User: The target is a dTTP/UTP pyrophosphatase from Candidatus Desantisbacteria, possibly just one domain of it.

Target sequence: MIKTNMKKIILASASPRRKQILRKLGLKFRVMPSRIKENIGHRFSLIKLKRLALEKALSAAKKFKSGIVIGADTVVVLKGKVYGKPKDLNGAKKMLGILSGTAQYVWTAVSVVDAANRRSVVKAVRSKVVIKKLKPGEIGVLAAKNLDKAGAYAAQDDDRYIERIEGSFTNVVGFPVEALKQLLKKFGISTKARKCHEITK

Starting minibinder: MTPAEEFERIVRGIVEEVRRTGDVSGVREIAEAIVKSFSPEDRDAFIEVLEDLMVEYQDAPPNTLKPLIVLEYFFEALDKQ

A model of the two together, with the target as the first chain:
């Protein structure tokens, strides 16, 4: 009998936060970031979000004869409008100015693809984030250090600026652990019995 | 019944019909007409209704795609207001 965790796992993401979460689940994996252009648009579309997460995993899967490939995409949504990764510092400051003092949603789509046969599953998770009103100096500091993050903020590192999170904390970080575990189980991959830690403030 | 509850009831009814029939023909135009019949002041609440329904219907058998298409037509209609 072959153990389920003997399958090769590939993460189609360069995100340090997603790598960290996979390590905490006890998974060994390779990193193979996707080169797919991210054309999510300005109006929120769950179909496009799920499709993009799947395309990232499929693109990386083409490079392997076998293995289980994990893709993901995260956006911040306020009143139906999408706030992805800022393009530059000025873009980040503008995003934070808009998101300051609001209740917004973080959506992450997670995909899992079998590279051998292209069987795939995708699931999206939504969390609510209430951000405190930010002073201009605080906007500058957050923008400068969060250029790699949707909405230009980090729940994990900058919790002093977050009033509360409703739903999955790891989803807000960018990789919803419970959904990821459910999808991986469909491909015969067990994770450590460690529970997802949701932090509500 | 609040406007958000009435909106949810109407949208859910259309989503369930599309789940049953598999037919999204004309739903874009229907969504536009329905949204026009509501006050613009409730738009943010309706957007939250649609996002709640997207969570609910993304995994609903037998088919998750067509319900999401209906919800996107409603999003599009709200965006045009």
């Amino acid at each position: 009998m072959i153990k389920t965790n003997m399958k090769k796992i590939i993460l189609a993401s360069a995100s340090p936060r997603r790598k960290q979460i996979l390590r905490k689940l006890g998974l060994k994996f390779r990193v193979m970031p996707s080169r797919i252009k991210e054309n999510i648009g300005h109006r929120f579309s769950l179909i496009k979000l799920k499709r993009l997460a799947l395309e990232k995993a499929l693109s990386a899967a083409k490079k392997f004869k076998s293995g289980i490939v994990i893709g993901a995409d995260t956006v911040v949504v306020l009143k139906g409008k999408v706030y992805g990764k800022p393009k530059d510092l000025n873009g980040a400051k503008k995003m934070l100015g808009i998101l300051s003092g609001t209740a917004q949603y973080v959506w992450t789509a997670v995909s899992v693809v079998d590279a051998a046969n292209r069987r795939s599953v995708v699931k999206a998770v939504r969390s609510k984030v209430v951000i405190k009103k930010l002073k201009p100096g605080e906007i500058g500091v957050l923008a400068a250090k969060n250029l790699d993050k949707a909405g230009a903020y980090a729940a994990q590192d900058d919790d002093r600026y977050i009033e509360r999170i409703e739903g999955s904390f790891t989803n807000v970080v960018g990789f919803p652990v419970e959904a990821l575990k459910q999808l991986l189980k469909k491909f015969g991959i067990s994770t450590k019995a460690r529970k997802c830690h949701e932090i509500t403030k | 019944m609040t406007p958000a509850e009435e909106f949810e009831r109407i949208v859910r009814g259309i989503v369930e019909e599309v789940r049953r029939t598999g037919d999204v023909s004309g739903v874009r135009e229907i969504a536009e007409a329905i949204v026009k019949s509501f006050s613009p002041e409730d738009r943010d609440a309706f957007i939250e209704v649609l996002e709640d329904l997207m969570v609910e219907y993304q995994d609903a058998p037998p088919n998750t795609l067509k319900p999401l298409i209906v919800l996107e037509y409603f999003f599009e209609a709200l965006d045009k207001q």

How does this design sit?

Reply: Binder helix 3 and the following loop lie against the target's strand residues Y105, W107 and K123 to R126, also reaching its K79 and K50. Helix 4 covers target residues R43 to I47. All structures and binding outcomes here are predicted from modeled complexes, not measured.

User: What happens with binder mutations I47V and E72D?

Reply: Binder I47 rests against target K79, while E72 hydrogen-bonds to target S45 and touches target I47. The mutant ranks better and becomes the working design. V47 keeps its contact, and D72 holds S45 but leaves target I47, which binder I69 now touches. A shorter acid may fit beside S45 more neatly, though the mutations are not separated here.

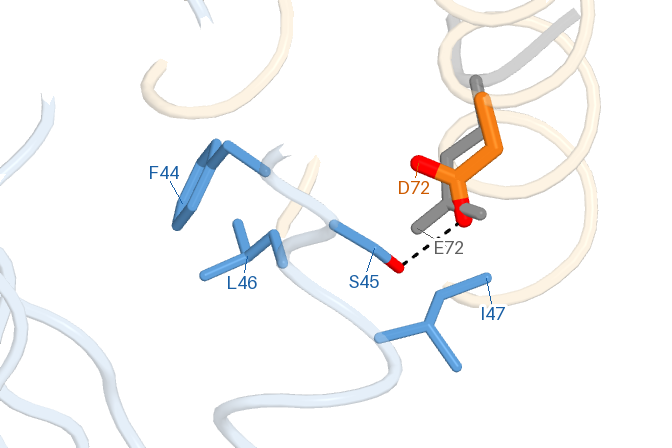
E72D near target F44 to I47, with the old side chain gray, the new one orange and target residues blue. These views use one predicted model apiece and draw its polar contacts as dashes; only those that persist from model to model count as bonds in the text.

User: And Q58E?

Reply: Q58, in the binder's loop, hydrogen-bonds to target K50 and the backbone of target A124. The mutation is predicted to boost binding and is kept. E58 retains the A124 bond, packs against target L46 and forms salt bridges with K50 and K123, while binder D59 gives up K123. A negative charge between these lysines probably explains the gain.

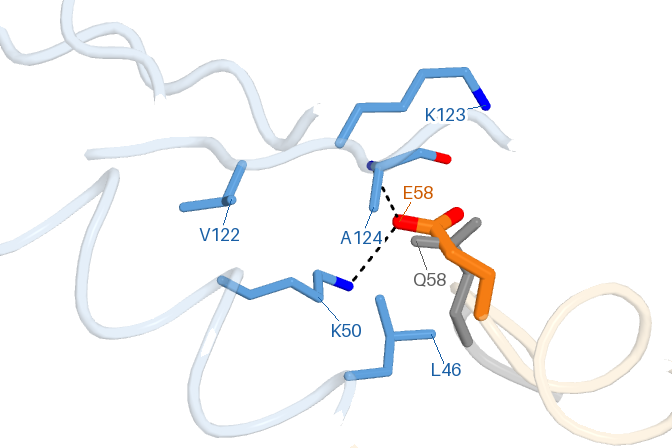
Q58E with target L46, K50, K123 and A124.

User: What does E76R do?

Reply: E76, on binder helix 4, lies against target R43. This mutant ranks worse and is dropped. R76 still touches that arginine, but binder D72 now pairs with it, and several nearby packing contacts disappear. Placing like charges together may unsettle the patch.

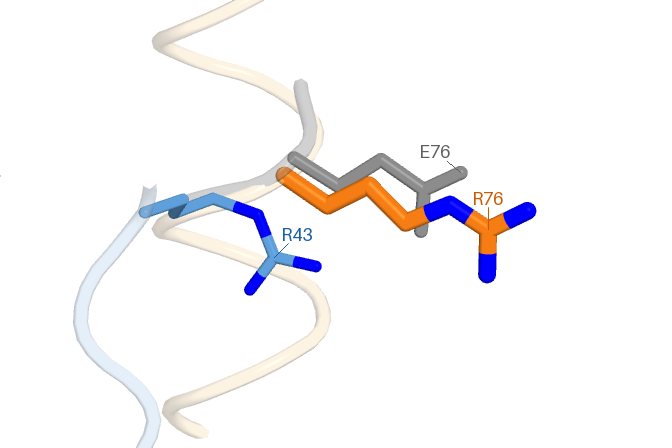
E76R beside target R43.

User: How about D44E, E51D and E76D together?

Reply: Binder D44 forms a salt bridge with target K79, and E76 touches target R43. E51 packs against target Y105 and hydrogen-bonds to the target's G80 backbone and, through its own backbone, to R126. The combination is predicted to bind far more weakly and is discarded. E44 keeps its bridge, and D51 and D76 gain bridges to R126 and R43, although binder positions 51 and 75 lose target G80. These contacts do not explain so large a drop, and no single mutation can be blamed.

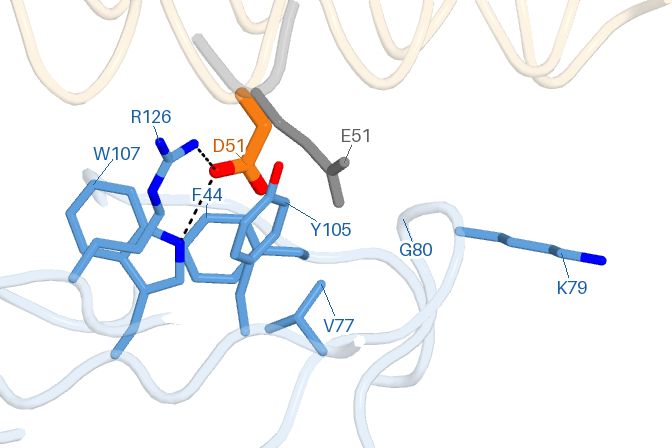
E51D with target G80, Y105, W107 and R126.

User: What about V47I with E51Q?

Reply: Binder V47 touches target K79, and E51 contacts target G80, Y105 and R126. Predicted binding is about the same, so the working design stands. Isoleucine meets K79 as valine does. Q51 trades the G80 bond for one to target W107 and touches target F44, while binder F75 loses G80.

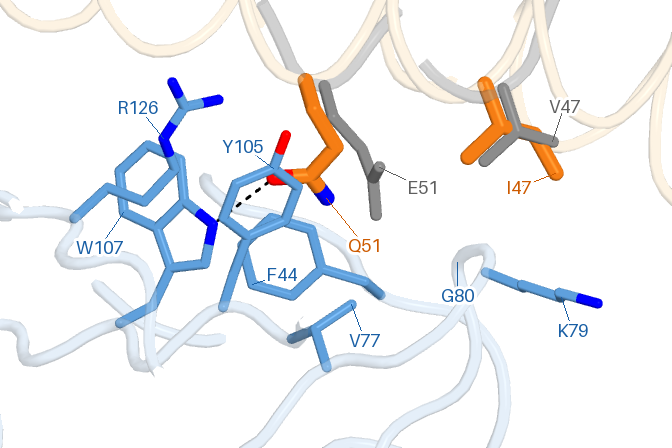
E51Q and V47I with target K79, G80, Y105 and W107.

User: And E51Q alone?

Reply: It replaces the same glutamate between target G80, Y105 and R126. The rank is again essentially unchanged, and the mutant is not adopted. Q51 makes the same exchange of G80 for W107, suggesting that the charge is dispensable. Comparing these mutants also suggests that valine and isoleucine serve equally at binder position 47.

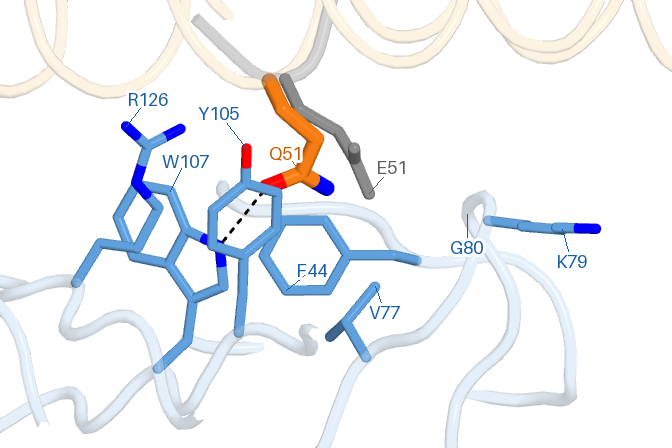
E51Q with target F44, G80, Y105 and W107.

User: What comes of D72F, E76F and D79W?

Reply: On binder helix 4, D72 hydrogen-bonds to target S45, E76 touches target R43, and D79 forms a salt bridge with that arginine. The mutant ranks far worse and is set aside. Its placement is too uncertain to read contacts from. Bulky aromatics plausibly suit this polar patch poorly, but their individual effects are unknown.

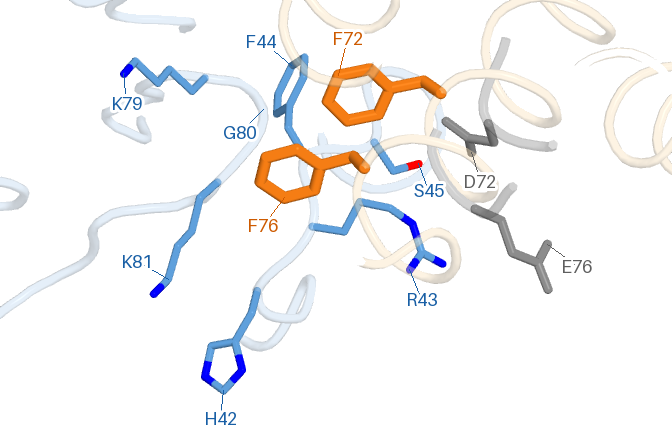
D72F and E76F, overlaid on the working design's pose, near target R43, F44 and S45.

User: What about D72M?

Reply: Binder D72 both packs against and hydrogen-bonds to target S45. The mutation is predicted to diminish binding sharply, so aspartate stays. No reliable binding arrangement emerges. Methionine is a poor hydrogen-bond partner, and losing the S45 bond could also account for the aromatic mutant's result.

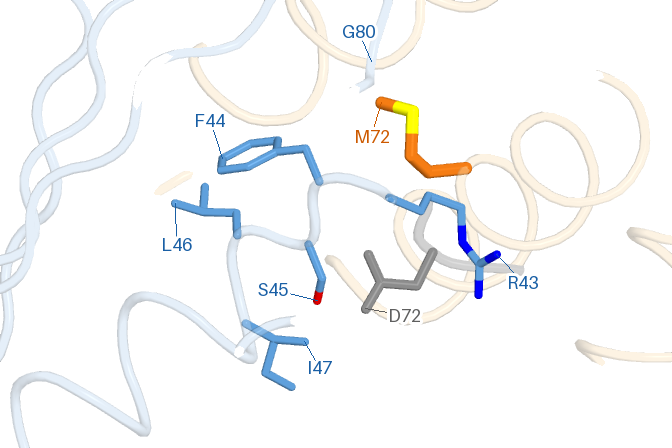
D72M, overlaid on the working design's pose, near target R43 to I47.

User: How does P3A fare?

Reply: P3, in binder helix 1, has no lasting contact with the target. The mutant ranks about level and is not kept. Alanine makes no steady contact either, which likely explains the indifference.

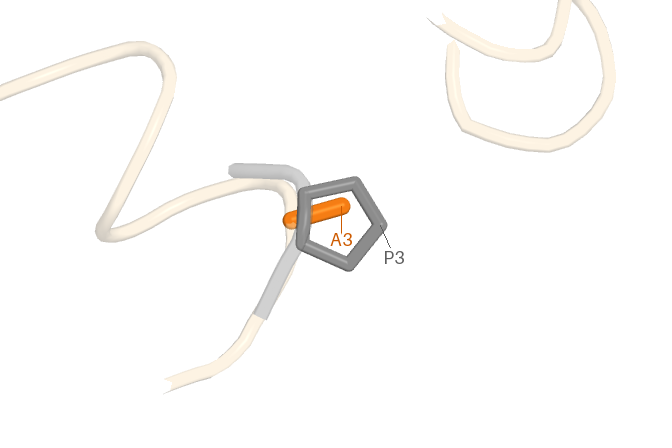
P3A, with no target residue close enough to draw.

User: And E51F, E58Q and D79S?

Reply: Binder E51 contacts target G80, Y105 and R126, E58 bridges target K50 and K123, and D79 pairs with target R43. This mutant is predicted to bind more weakly and is left behind. F51 packs against target F44, Y105, W107 and R126 but forms no hydrogen bonds. Q58 loses the salt bridges, with binder D59 reclaiming K123, and S79 only grazes the arginine. Undoing Q58E probably contributes, though it is not isolated.

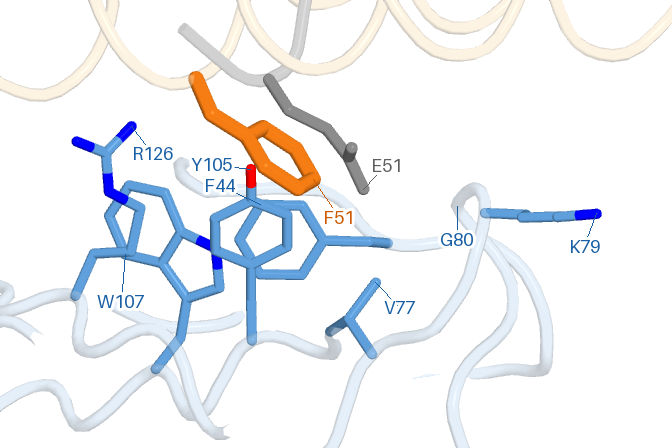
E51F with target F44, Y105, W107 and R126.

User: What about E51I, E58P and F75M?

Reply: Binder E51 again starts beside target G80, Y105 and R126, E58 holds the target lysines and A124, and F75 rests on target R43 and G80. The mutant ranks worse, leaving the working design in place. I51 packs against target F44, Y105 and R126 without the G80 bond, and M75 keeps phenylalanine's partners. P58 has no persistent contact, although binder D59 picks up K50. Losing E58 is a plausible cause, but the other mutations may share the blame.

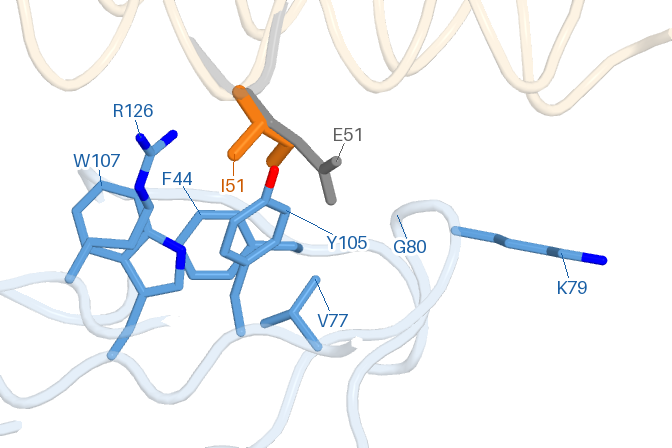
E51I with target F44, G80, Y105 and R126.

User: What does the binder's own R43Q do?

Reply: This helix 3 arginine only brushes target K79. Predicted binding hardly moves, and the mutation is not retained. Q43 has no regular target partner, so the position seems peripheral.

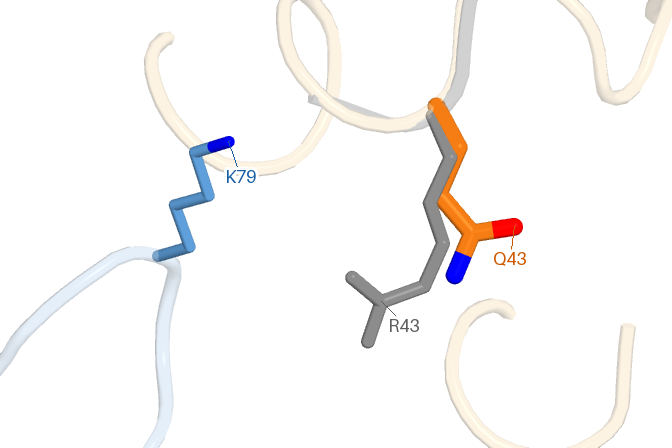
Binder R43Q near target K79.

User: And D52N?

Reply: D52, on binder helix 3, forms a salt bridge with target R126. The ranking holds steady, and aspartate stays. N52 hydrogen-bonds to the same arginine, so a neutral polar partner appears sufficient.

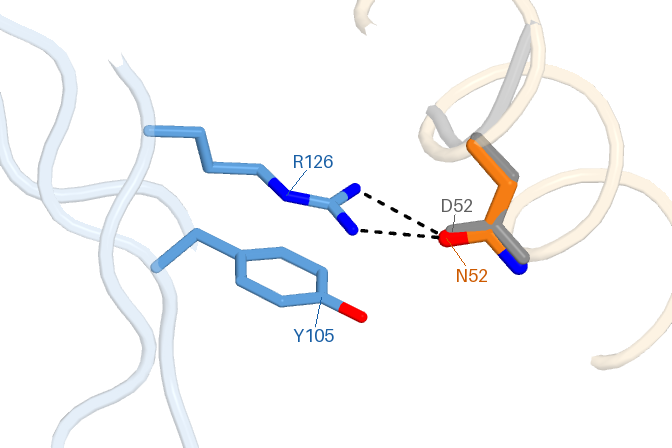
D52N with target Y105 and R126.

User: How about E51Q, I69L and F75M?

Reply: Binder E51 meets target G80, Y105 and R126, I69 touches target I47, and F75 lies on target R43 and G80. This mutant is predicted to bind more tightly and becomes the working design. Q51 swaps the G80 bond for one to W107, while L69 and M75 keep their predecessors' partners. Since E51Q alone is neutral, subtler packing at 69 or 75, or the combination, may be responsible. The contacts do not settle which.

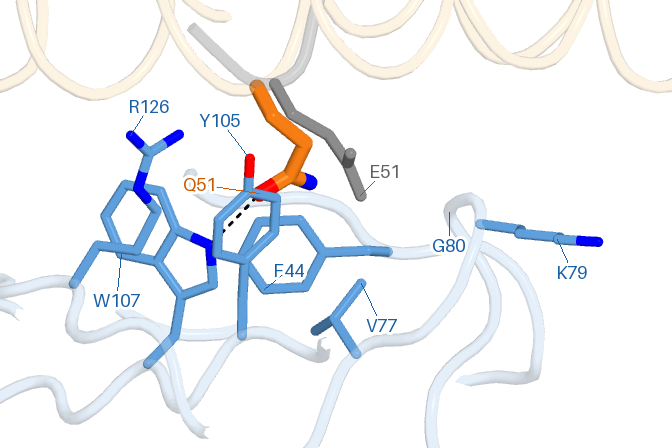
E51Q with target G80, Y105, W107 and R126.

User: What happens with M75Q?

Reply: Binder M75 packs against target R43 and G80. The mutant ranks much the same, so methionine remains. Q75 keeps the arginine contact and loses G80, suggesting that this position need not be hydrophobic.

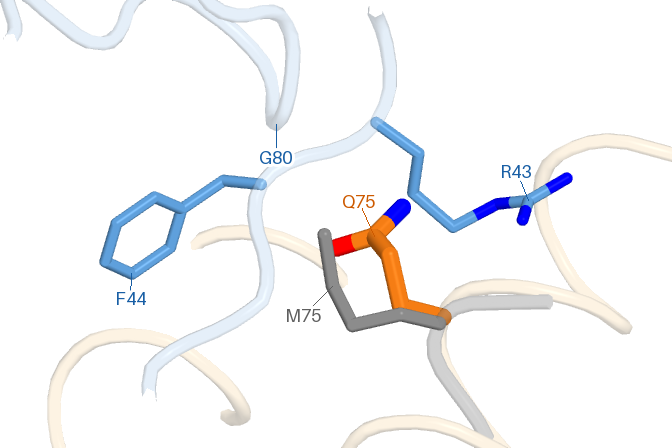
M75Q with target R43, F44 and G80.

User: Which design is best overall?

Reply: The one carrying I47V, E51Q, Q58E, I69L, E72D and F75M. It ranks far better than the start, with a confidently predicted interface.

Final sequence: MTPAEEFERIVRGIVEEVRRTGDVSGVREIAEAIVKSFSPEDRDAFVEVLQDLMVEYEDAPPNTLKPLLVLDYFMEALDKQ

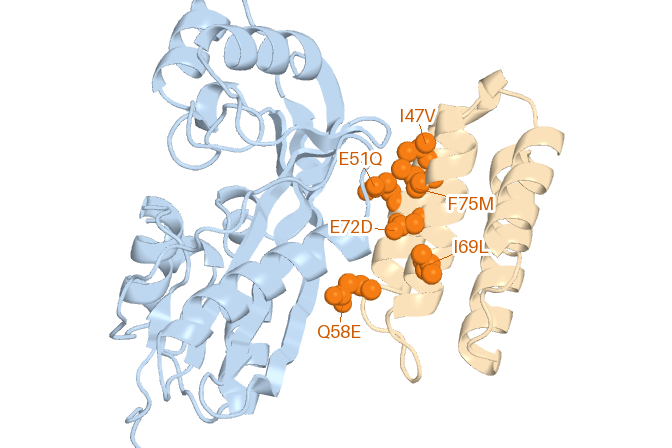
The final complex, with the target pale blue, the binder pale orange and side chains that differ from the start as orange spheres.

User: What does this target want from a binder?

Reply: The predictions most clearly favor glutamate at binder position 58, between target K50 and K123, and a hydrogen-bonding acid at 72, facing target S45. The best design also places acidic D44 against target K79, and E76 and D79 against target R43. Its E48 hydrogen-bonds to target Y105, while hydrophobic M54, V55, L68 and L69 cover target F44, L46, I47 and W107, although most of these are never varied.

Elsewhere the predictions allow latitude in the binder: valine or isoleucine at 47, glutamate or glutamine at 51, aspartate or asparagine at 52, and methionine or glutamine at 75. They disfavor hydrophobic replacements at 72, arginine at 76 and giving up the charge at 58. Extra salt bridges or aromatic packing do not guarantee a better rank.